Interviewer: Centromere protein X ends in a phenylalanine, an aromatic ring at the very tip of the chain, and that residue is part of the site for our helical minibinder.

The target sequence is: MTSEINDQSLRRAPCFSHSGENMAEKDAEIRFKKETISKLLSSFFKEDKTRLSGDAVLLMAEMLKVFVQEAAVRSQKQADTEDCDQVDVEHFEKILPQLLLDF

The starting binder is: SADEFLEELVEIAKEDPDKAERIAEKAEEMDVAVLAFLLTRKAAKAGSDEGIISYLSKKKKKQGVDFDAVLAAS

Structure prediction before any mutation:
Amino acid sequence: MTSEINDQSLRRAPCFSHSGENMAEKDAEIRFKKETISKLLSSFFKEDKTRLSGDAVLLMAEMLKVFVQEAAVRSQKQADTEDCDQVDVEHFEKILPQLLLDF
Amino acid sequence: SADEFLEELVEIAKEDPDKAERIAEKAEEMDVAVLAFLLTRKAAKAGSDEGIISYLSKKKKKQGVDFDAVLAAS
């Protein structure tokens, strides 16, 4: 069984590609594998001997869900202030710097 | 998919973390994987497992997330 997604997925923006009717539902569908999160965290350490506990990985996973939720909320608010009917990537780009500072 | 893009960023970051960051920040198609990369990199700057947990614990309080419930689910 191959896991090839052989589609034009490079342009995917699932959370921001349309007007968000139910952001909680979309956030519930966005789940990162614990293994992927662990690999990502480890990739930023210089030493492979840095030990990562399961607690750190689980907490990181949960914070990522909250972060995505907040990004969607702030992008929607940005679109509203610009009188846009739909959230676009430009709205997300505008809120991203402050979002990162707040987390 | 978000997992696939994130794994690509991880491979790039192994050799050139600054390049991976620039790609993530300039991605025209904003994917949840970009968000995951950026926040995870910020948390990893704490430099240790204890530092990451401390950072996340502070942000969980601010964001109203139940720290104890998350750990109990492990």

What kind of evidence do we have?

Designer: Every structure and binding effect here is a prediction, and none of these binders has been made or assayed.

Interviewer: The first mutant changes the binder's glutamate 29 to serine, valine 32 to glutamate and threonine 40 to phenylalanine. What do the originals touch?

Designer: Glu29 hydrogen-bonds to the backbone of target Arg11 and Arg12, Val32 meets target Ile30, Phe32 and Val68, and Thr40 meets target Leu40, Leu41 and Phe44. Predicted binding is far weaker, with no reliable pose. A buried charge or an oversized ring could be responsible, but the three effects cannot be separated.

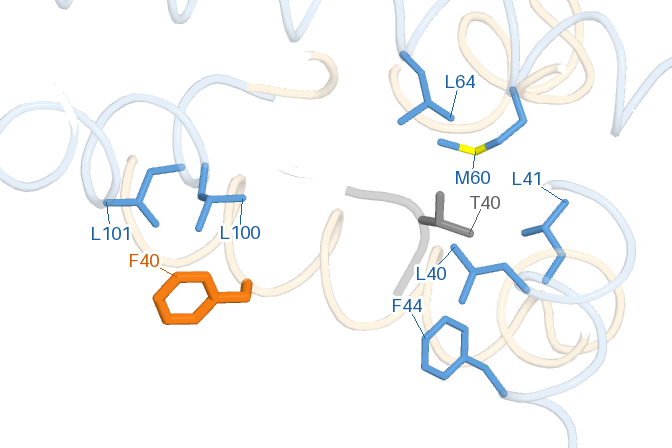
Threonine 40 to phenylalanine, with the old side chain gray, the new one orange, and target residues including Leu40, Leu41 and Phe44 blue. Here and below, any dashes link polar atoms that lie close in one sampled model; only those that persist from model to model count as bonds in the text.

Interviewer: What about lysine 42 to arginine?

Designer: Lys42 hydrogen-bonds to the backbone of target Leu100 and the terminal Phe103, and rests against the latter. The mutant ranks worse and cannot be placed with confidence. Since the charge is unchanged, shape probably matters here.

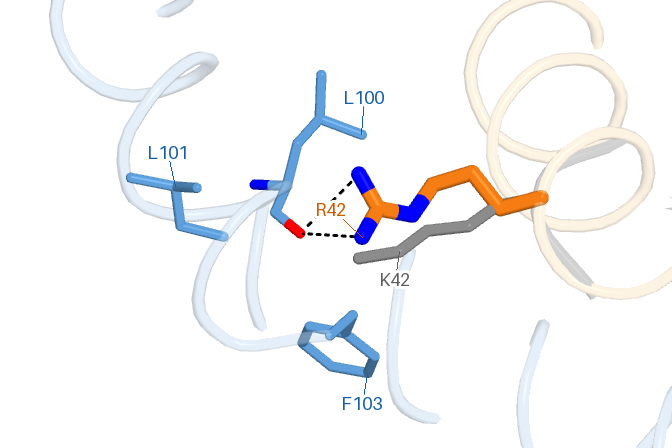
Lysine 42 to arginine, beside target Leu100, Leu101 and Phe103.

Interviewer: And leucine 39 to arginine?

Designer: Leu39, on the binder's third helix, nestles among target Met60, Met63, Leu64 and Phe67. This is a far poorer predicted binder. No convincing pose emerges, probably because that oily patch cannot compensate a charge for losing its water.

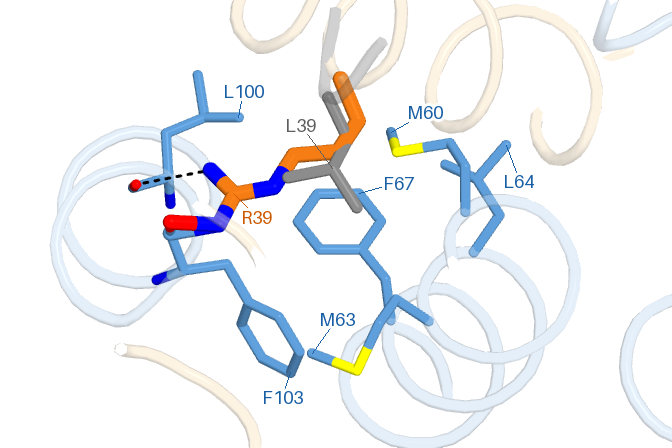
Leucine 39 to arginine, among target Met60, Met63, Leu64 and Phe67.

Interviewer: How does valine 10 to alanine fare with threonine 40 to isoleucine?

Designer: Val10, on the first helix, shares target Leu40 with binder Thr40. The pair is predicted to bind better and becomes the parent sequence, the basis for further mutations. Ala10 keeps its contact, while Ile40 trades target Phe44 for Ile37, Met60 and Leu64. Fuller nonpolar packing may help, though neither mutation is isolated.

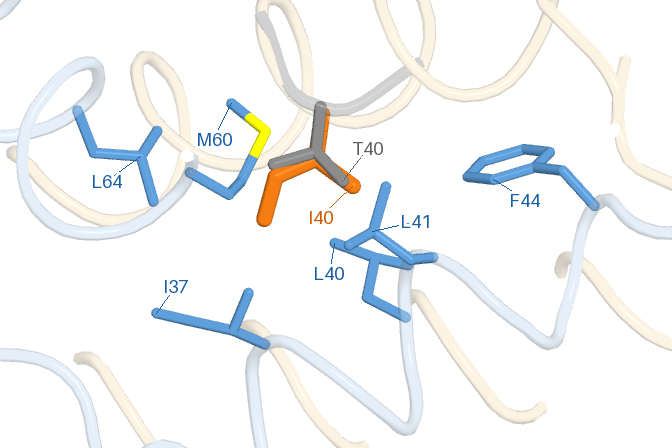
Threonine 40 to isoleucine, with target Ile37, Leu40, Leu41, Met60 and Leu64.

Interviewer: Next, valine 34 to tyrosine with phenylalanine 67 to methionine?

Designer: Val34 has no stable partner, and Phe67, on the fifth helix, touches target Leu59. The mutant ranks about level with the parent sequence, which stays. Tyr34 reaches target Phe92 while Met67 makes no lasting contact, so a gain and a loss may cancel.

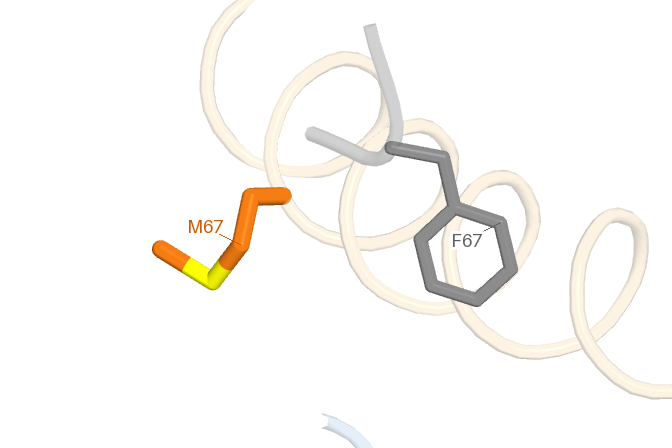
Phenylalanine 67 to methionine, with no target residue near enough to draw.

Interviewer: What of glutamate 29 to serine with aspartate 49 to tyrosine?

Designer: Glu29 now hydrogen-bonds to target Ser17 and Ser19. Asp49, on the fourth helix, bonds to both the side chain and backbone of target Ser53. The mutant scores far below the parent sequence and lacks a trustworthy pose. Lost hydrogen bonds at either position could explain it.

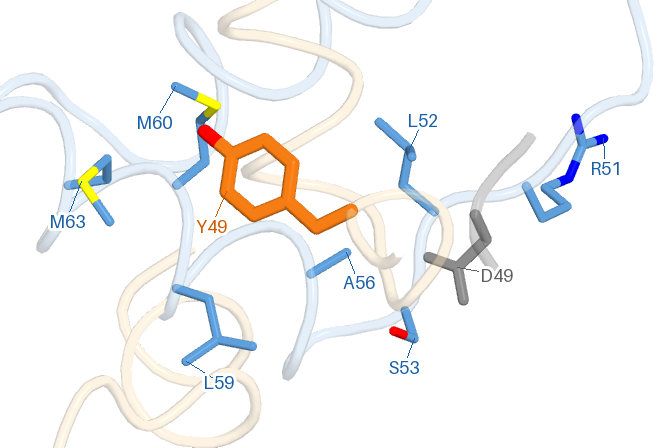
Aspartate 49 to tyrosine, near target Arg51, Leu52 and Ser53.

Interviewer: Suppose aspartate 31 to proline joins valine 34 to tyrosine and phenylalanine 67 to methionine.

Designer: Asp31 only grazes target Glu21, and the other two start as before. Predicted binding is stronger, and all three enter the parent sequence. Pro31 lies against target Phe16, Tyr34 against target Phe92 and Leu96, and Met67 against target Leu59. The other two were neutral as a pair, so proline makes the difference in this combination, perhaps by offering a nonpolar ring and steadying the start of the third helix.

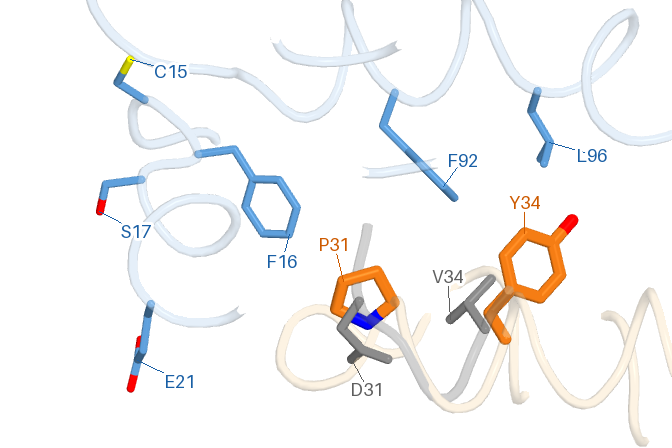
Aspartate 31 to proline and valine 34 to tyrosine, with target Phe16, Glu21, Phe92 and Leu96.

Interviewer: And isoleucine 40 to threonine, with serine 57 to lysine?

Designer: Ile40 spans a broad patch including target Leu40, Leu41, Met60 and Leu64, while Ser57 just brushes target Leu59. The mutant ranks better, and both mutations carry forward. Thr40 keeps only target Leu40 and Leu41, Lys57 leans on target Leu59, and binder Glu7 gains a hydrogen bond to target Thr36. Lysine's long carbon stem may contribute, but the credit cannot be divided.

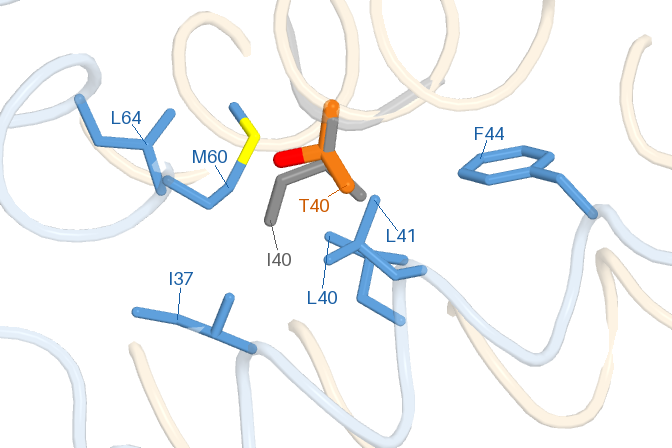
Isoleucine 40 to threonine, with target Leu40, Leu41, Met60 and Leu64.

Interviewer: What happens with leucine 35 to valine plus threonine 40 to isoleucine?

Designer: Leu35 sits among target Phe67, Val68, Ala71 and Phe92, and Thr40 on its two target leucines. This mutant is predicted to bind worse. Val35 loses target Ala71, although Ile40 regains target Met60 and Leu64. Valine may be too short, but the hydrogen bond from binder Glu7 also disappears, and either mutation could be at fault.

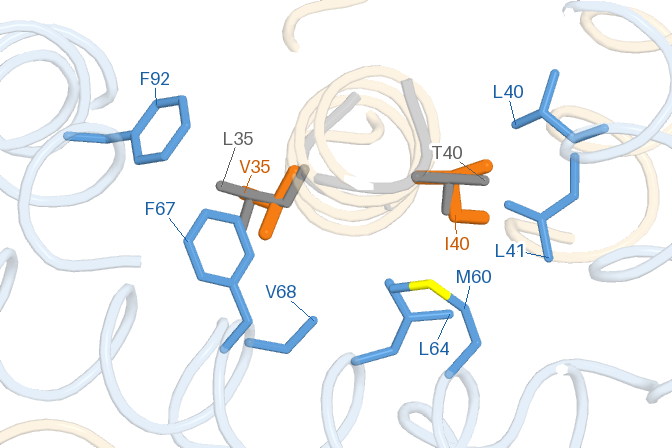
Leucine 35 to valine and threonine 40 to isoleucine, with target Leu40, Leu64, Phe67 and Phe92.

Interviewer: How about alanine 43 to arginine?

Designer: Ala43 tucks against target Met60. The mutant ranks far worse, with no dependable pose. A space that suits a methyl group probably cannot hold a long, charged chain.

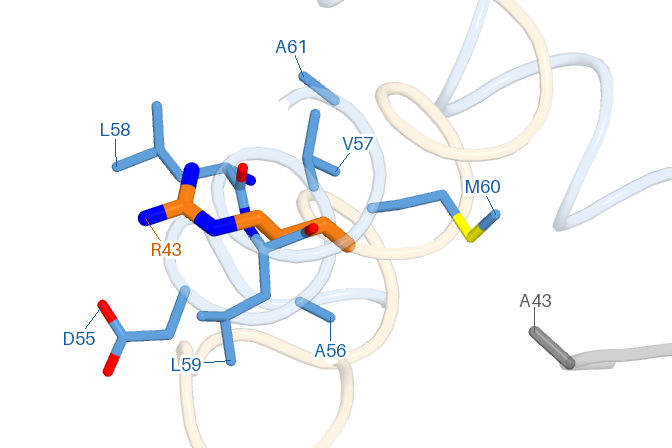
Alanine 43 to arginine, near target Ala56, Leu59 and Met60.

Interviewer: And lysine 60 to glycine?

Designer: Lys60, on the fourth helix, lies against target Glu62. The mutant is a better predicted binder and becomes the parent sequence. Gly60 scarcely reaches target Met63, while binder Val70 gains target Leu59. Removing the side chain may let its neighbours settle closer, though the contacts explain little.

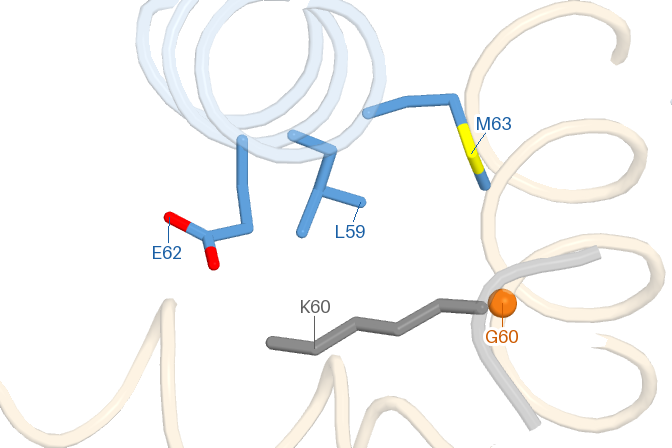
Lysine 60 to glycine, beside target Leu59, Glu62 and Met63.

Interviewer: What follows from alanine 44 to threonine with leucine 71 to aspartate?

Designer: Ala44 touches target Phe44, and Leu71 touches target Asp55 and Leu59. Predicted binding is weaker. Thr44 adds target Leu41 and Phe45, but Asp71 holds no steady contact. Replacing a nonpolar contact with an acid near target Asp55 is a plausible cause, though threonine may share the blame.

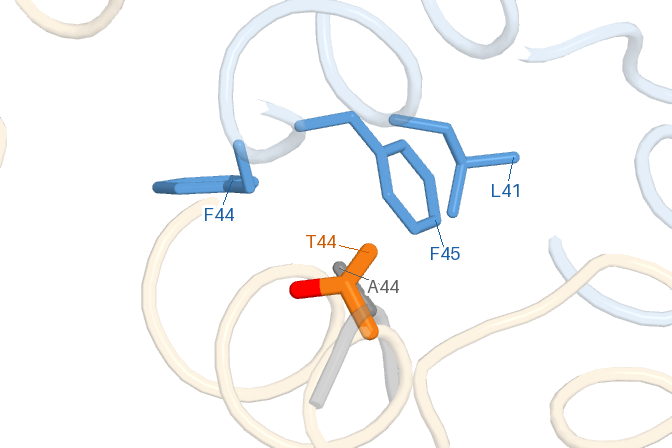
Alanine 44 to threonine, with target Leu41, Phe44 and Phe45.

Interviewer: Arginine 41 to tryptophan, together with glutamine 63 to valine?

Designer: Arg41 rests on target Phe44, while Gln63 touches target Phe103 and hydrogen-bonds to the backbone of target Asp102. Predicted binding is essentially unchanged, and neither is kept. Trp41 has the same partner, and Val63 exchanges the hydrogen bond for contact with target Met63, possibly an even trade.

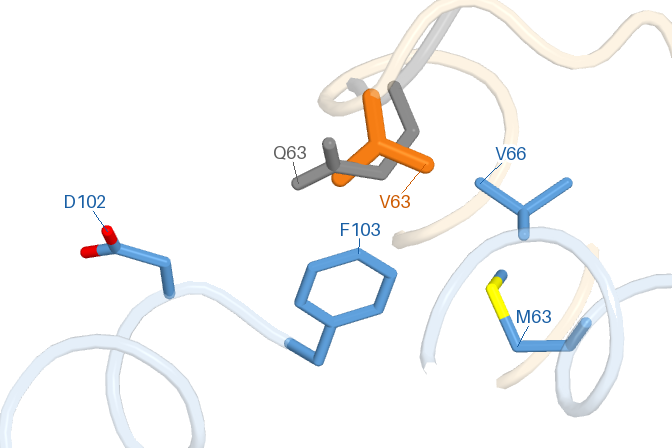
Glutamine 63 to valine, with target Met63, Val66, Asp102 and Phe103.

Interviewer: And lysine 62 to glutamine?

Designer: Lys62 also bonds to the backbone of target Asp102. The mutant scores about level, so the parent sequence stands. Gln62 hardly reaches that residue, and binder Gln63 loses its bond too, suggesting that these bonds add little.

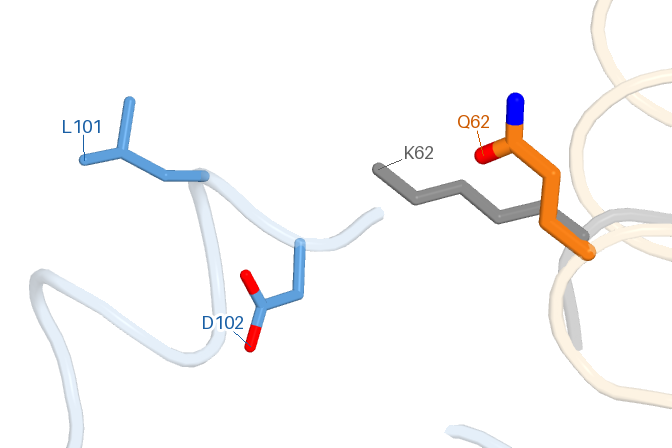
Lysine 62 to glutamine, beside target Leu101 and Asp102.

Interviewer: What about alanine 2 to leucine, isoleucine 52 to tyrosine and valine 65 to leucine?

Designer: Ala2 skims target Phe32, Ile52 meets target Phe45, and Val65 meets target Val66. The mutant is predicted to bind far worse. Yet all three keep their partners, and Tyr52 adds target Leu41 and Leu52. Binder Asp3 and Glu28 lose contacts, so extra bulk may strain the fit, but the contacts do not explain so large a drop.

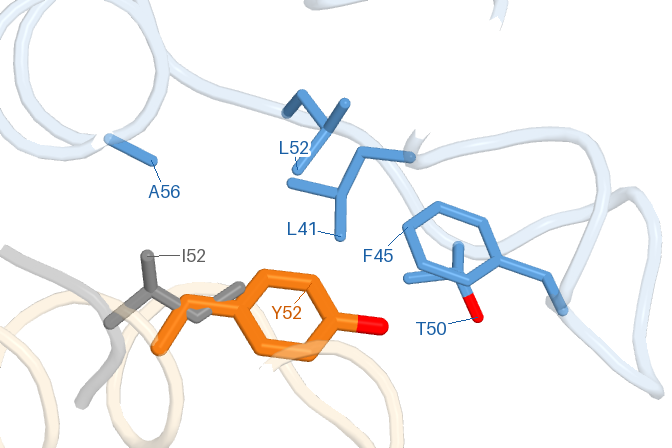
Isoleucine 52 to tyrosine, among target Leu41, Phe45 and Leu52.

Interviewer: How does leucine 6 to histidine do?

Designer: Leu6 lies on target Phe32 and Thr36. The mutant scores below the parent sequence. The binder shifts, His6 only brushes target Ala28, and binder Asp3 lets go of target Phe32 and Lys33. The nonpolar leucine probably holds the first helix in place.

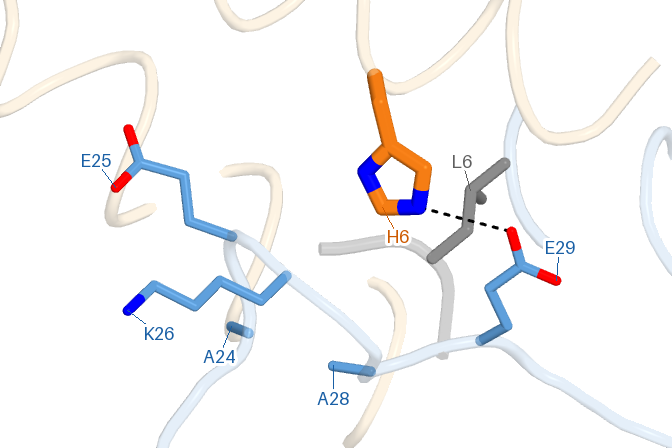
Leucine 6 to histidine, near target Glu25, Ala28 and Glu29.

Interviewer: And threonine 40 to valine?

Designer: Thr40 touches target Leu40 and Leu41. The mutant ranks about the same and is not kept. Val40 adds target Phe44, Met60 and Leu64, while binder Ala36 loses target Leu64. Extra nonpolar contact here apparently brings no benefit by itself.

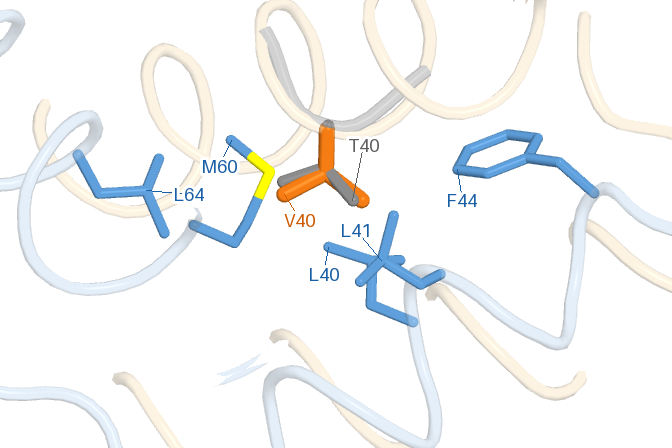
Threonine 40 to valine, with target Leu40, Leu41, Phe44, Met60 and Leu64.

Interviewer: Which design ranks best overall?

Designer: The one carrying valine 10 to alanine, aspartate 31 to proline, valine 34 to tyrosine, serine 57 to lysine, lysine 60 to glycine and phenylalanine 67 to methionine. It is predicted to bind far better than the start, with a confidently modelled interface.

Its sequence is: SADEFLEELAEIAKEDPDKAERIAEKAEEMPVAYLAFLLTRKAAKAGSDEGIISYLKKKGKKQGVDMDAVLAAS

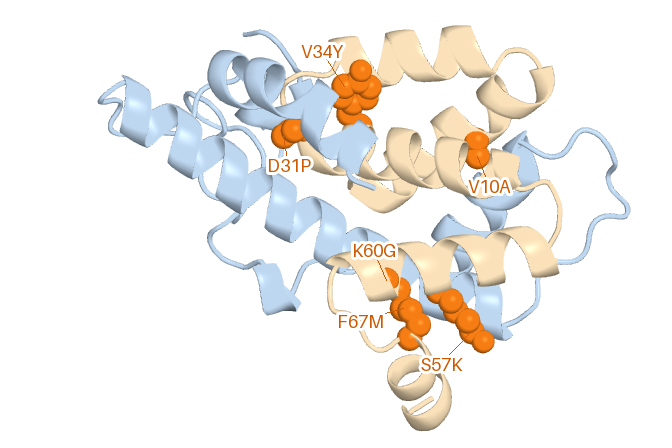
The whole final complex, with the target pale blue, the binder pale orange, and side chains that differ from the start as orange spheres.

Interviewer: So what does this target want from a binder?

Designer: The predictions favor a nonpolar face on the binder's third helix, with leucine at 39 and a small residue at 43 against the patch around target Met60. Binder Val32 and Leu35 probably belong to that core, and Pro31 helps alongside Tyr34 and Met67. Binder position 40 takes threonine or valine about equally well.

Around the core, they favor Leu6 against target Phe32, Lys42 at the target's terminal Phe103, glycine at binder position 60, and possibly Asp49 bonded to target Ser53. They disfavor arginine at binder positions 39, 42 and 43, and histidine at 6. Combined mutants also cast doubt on acids at 32 and 71, serine at 29, and large rings at 40, 49 and 52. Across this site, additional contacts do not reliably mean stronger predicted binding.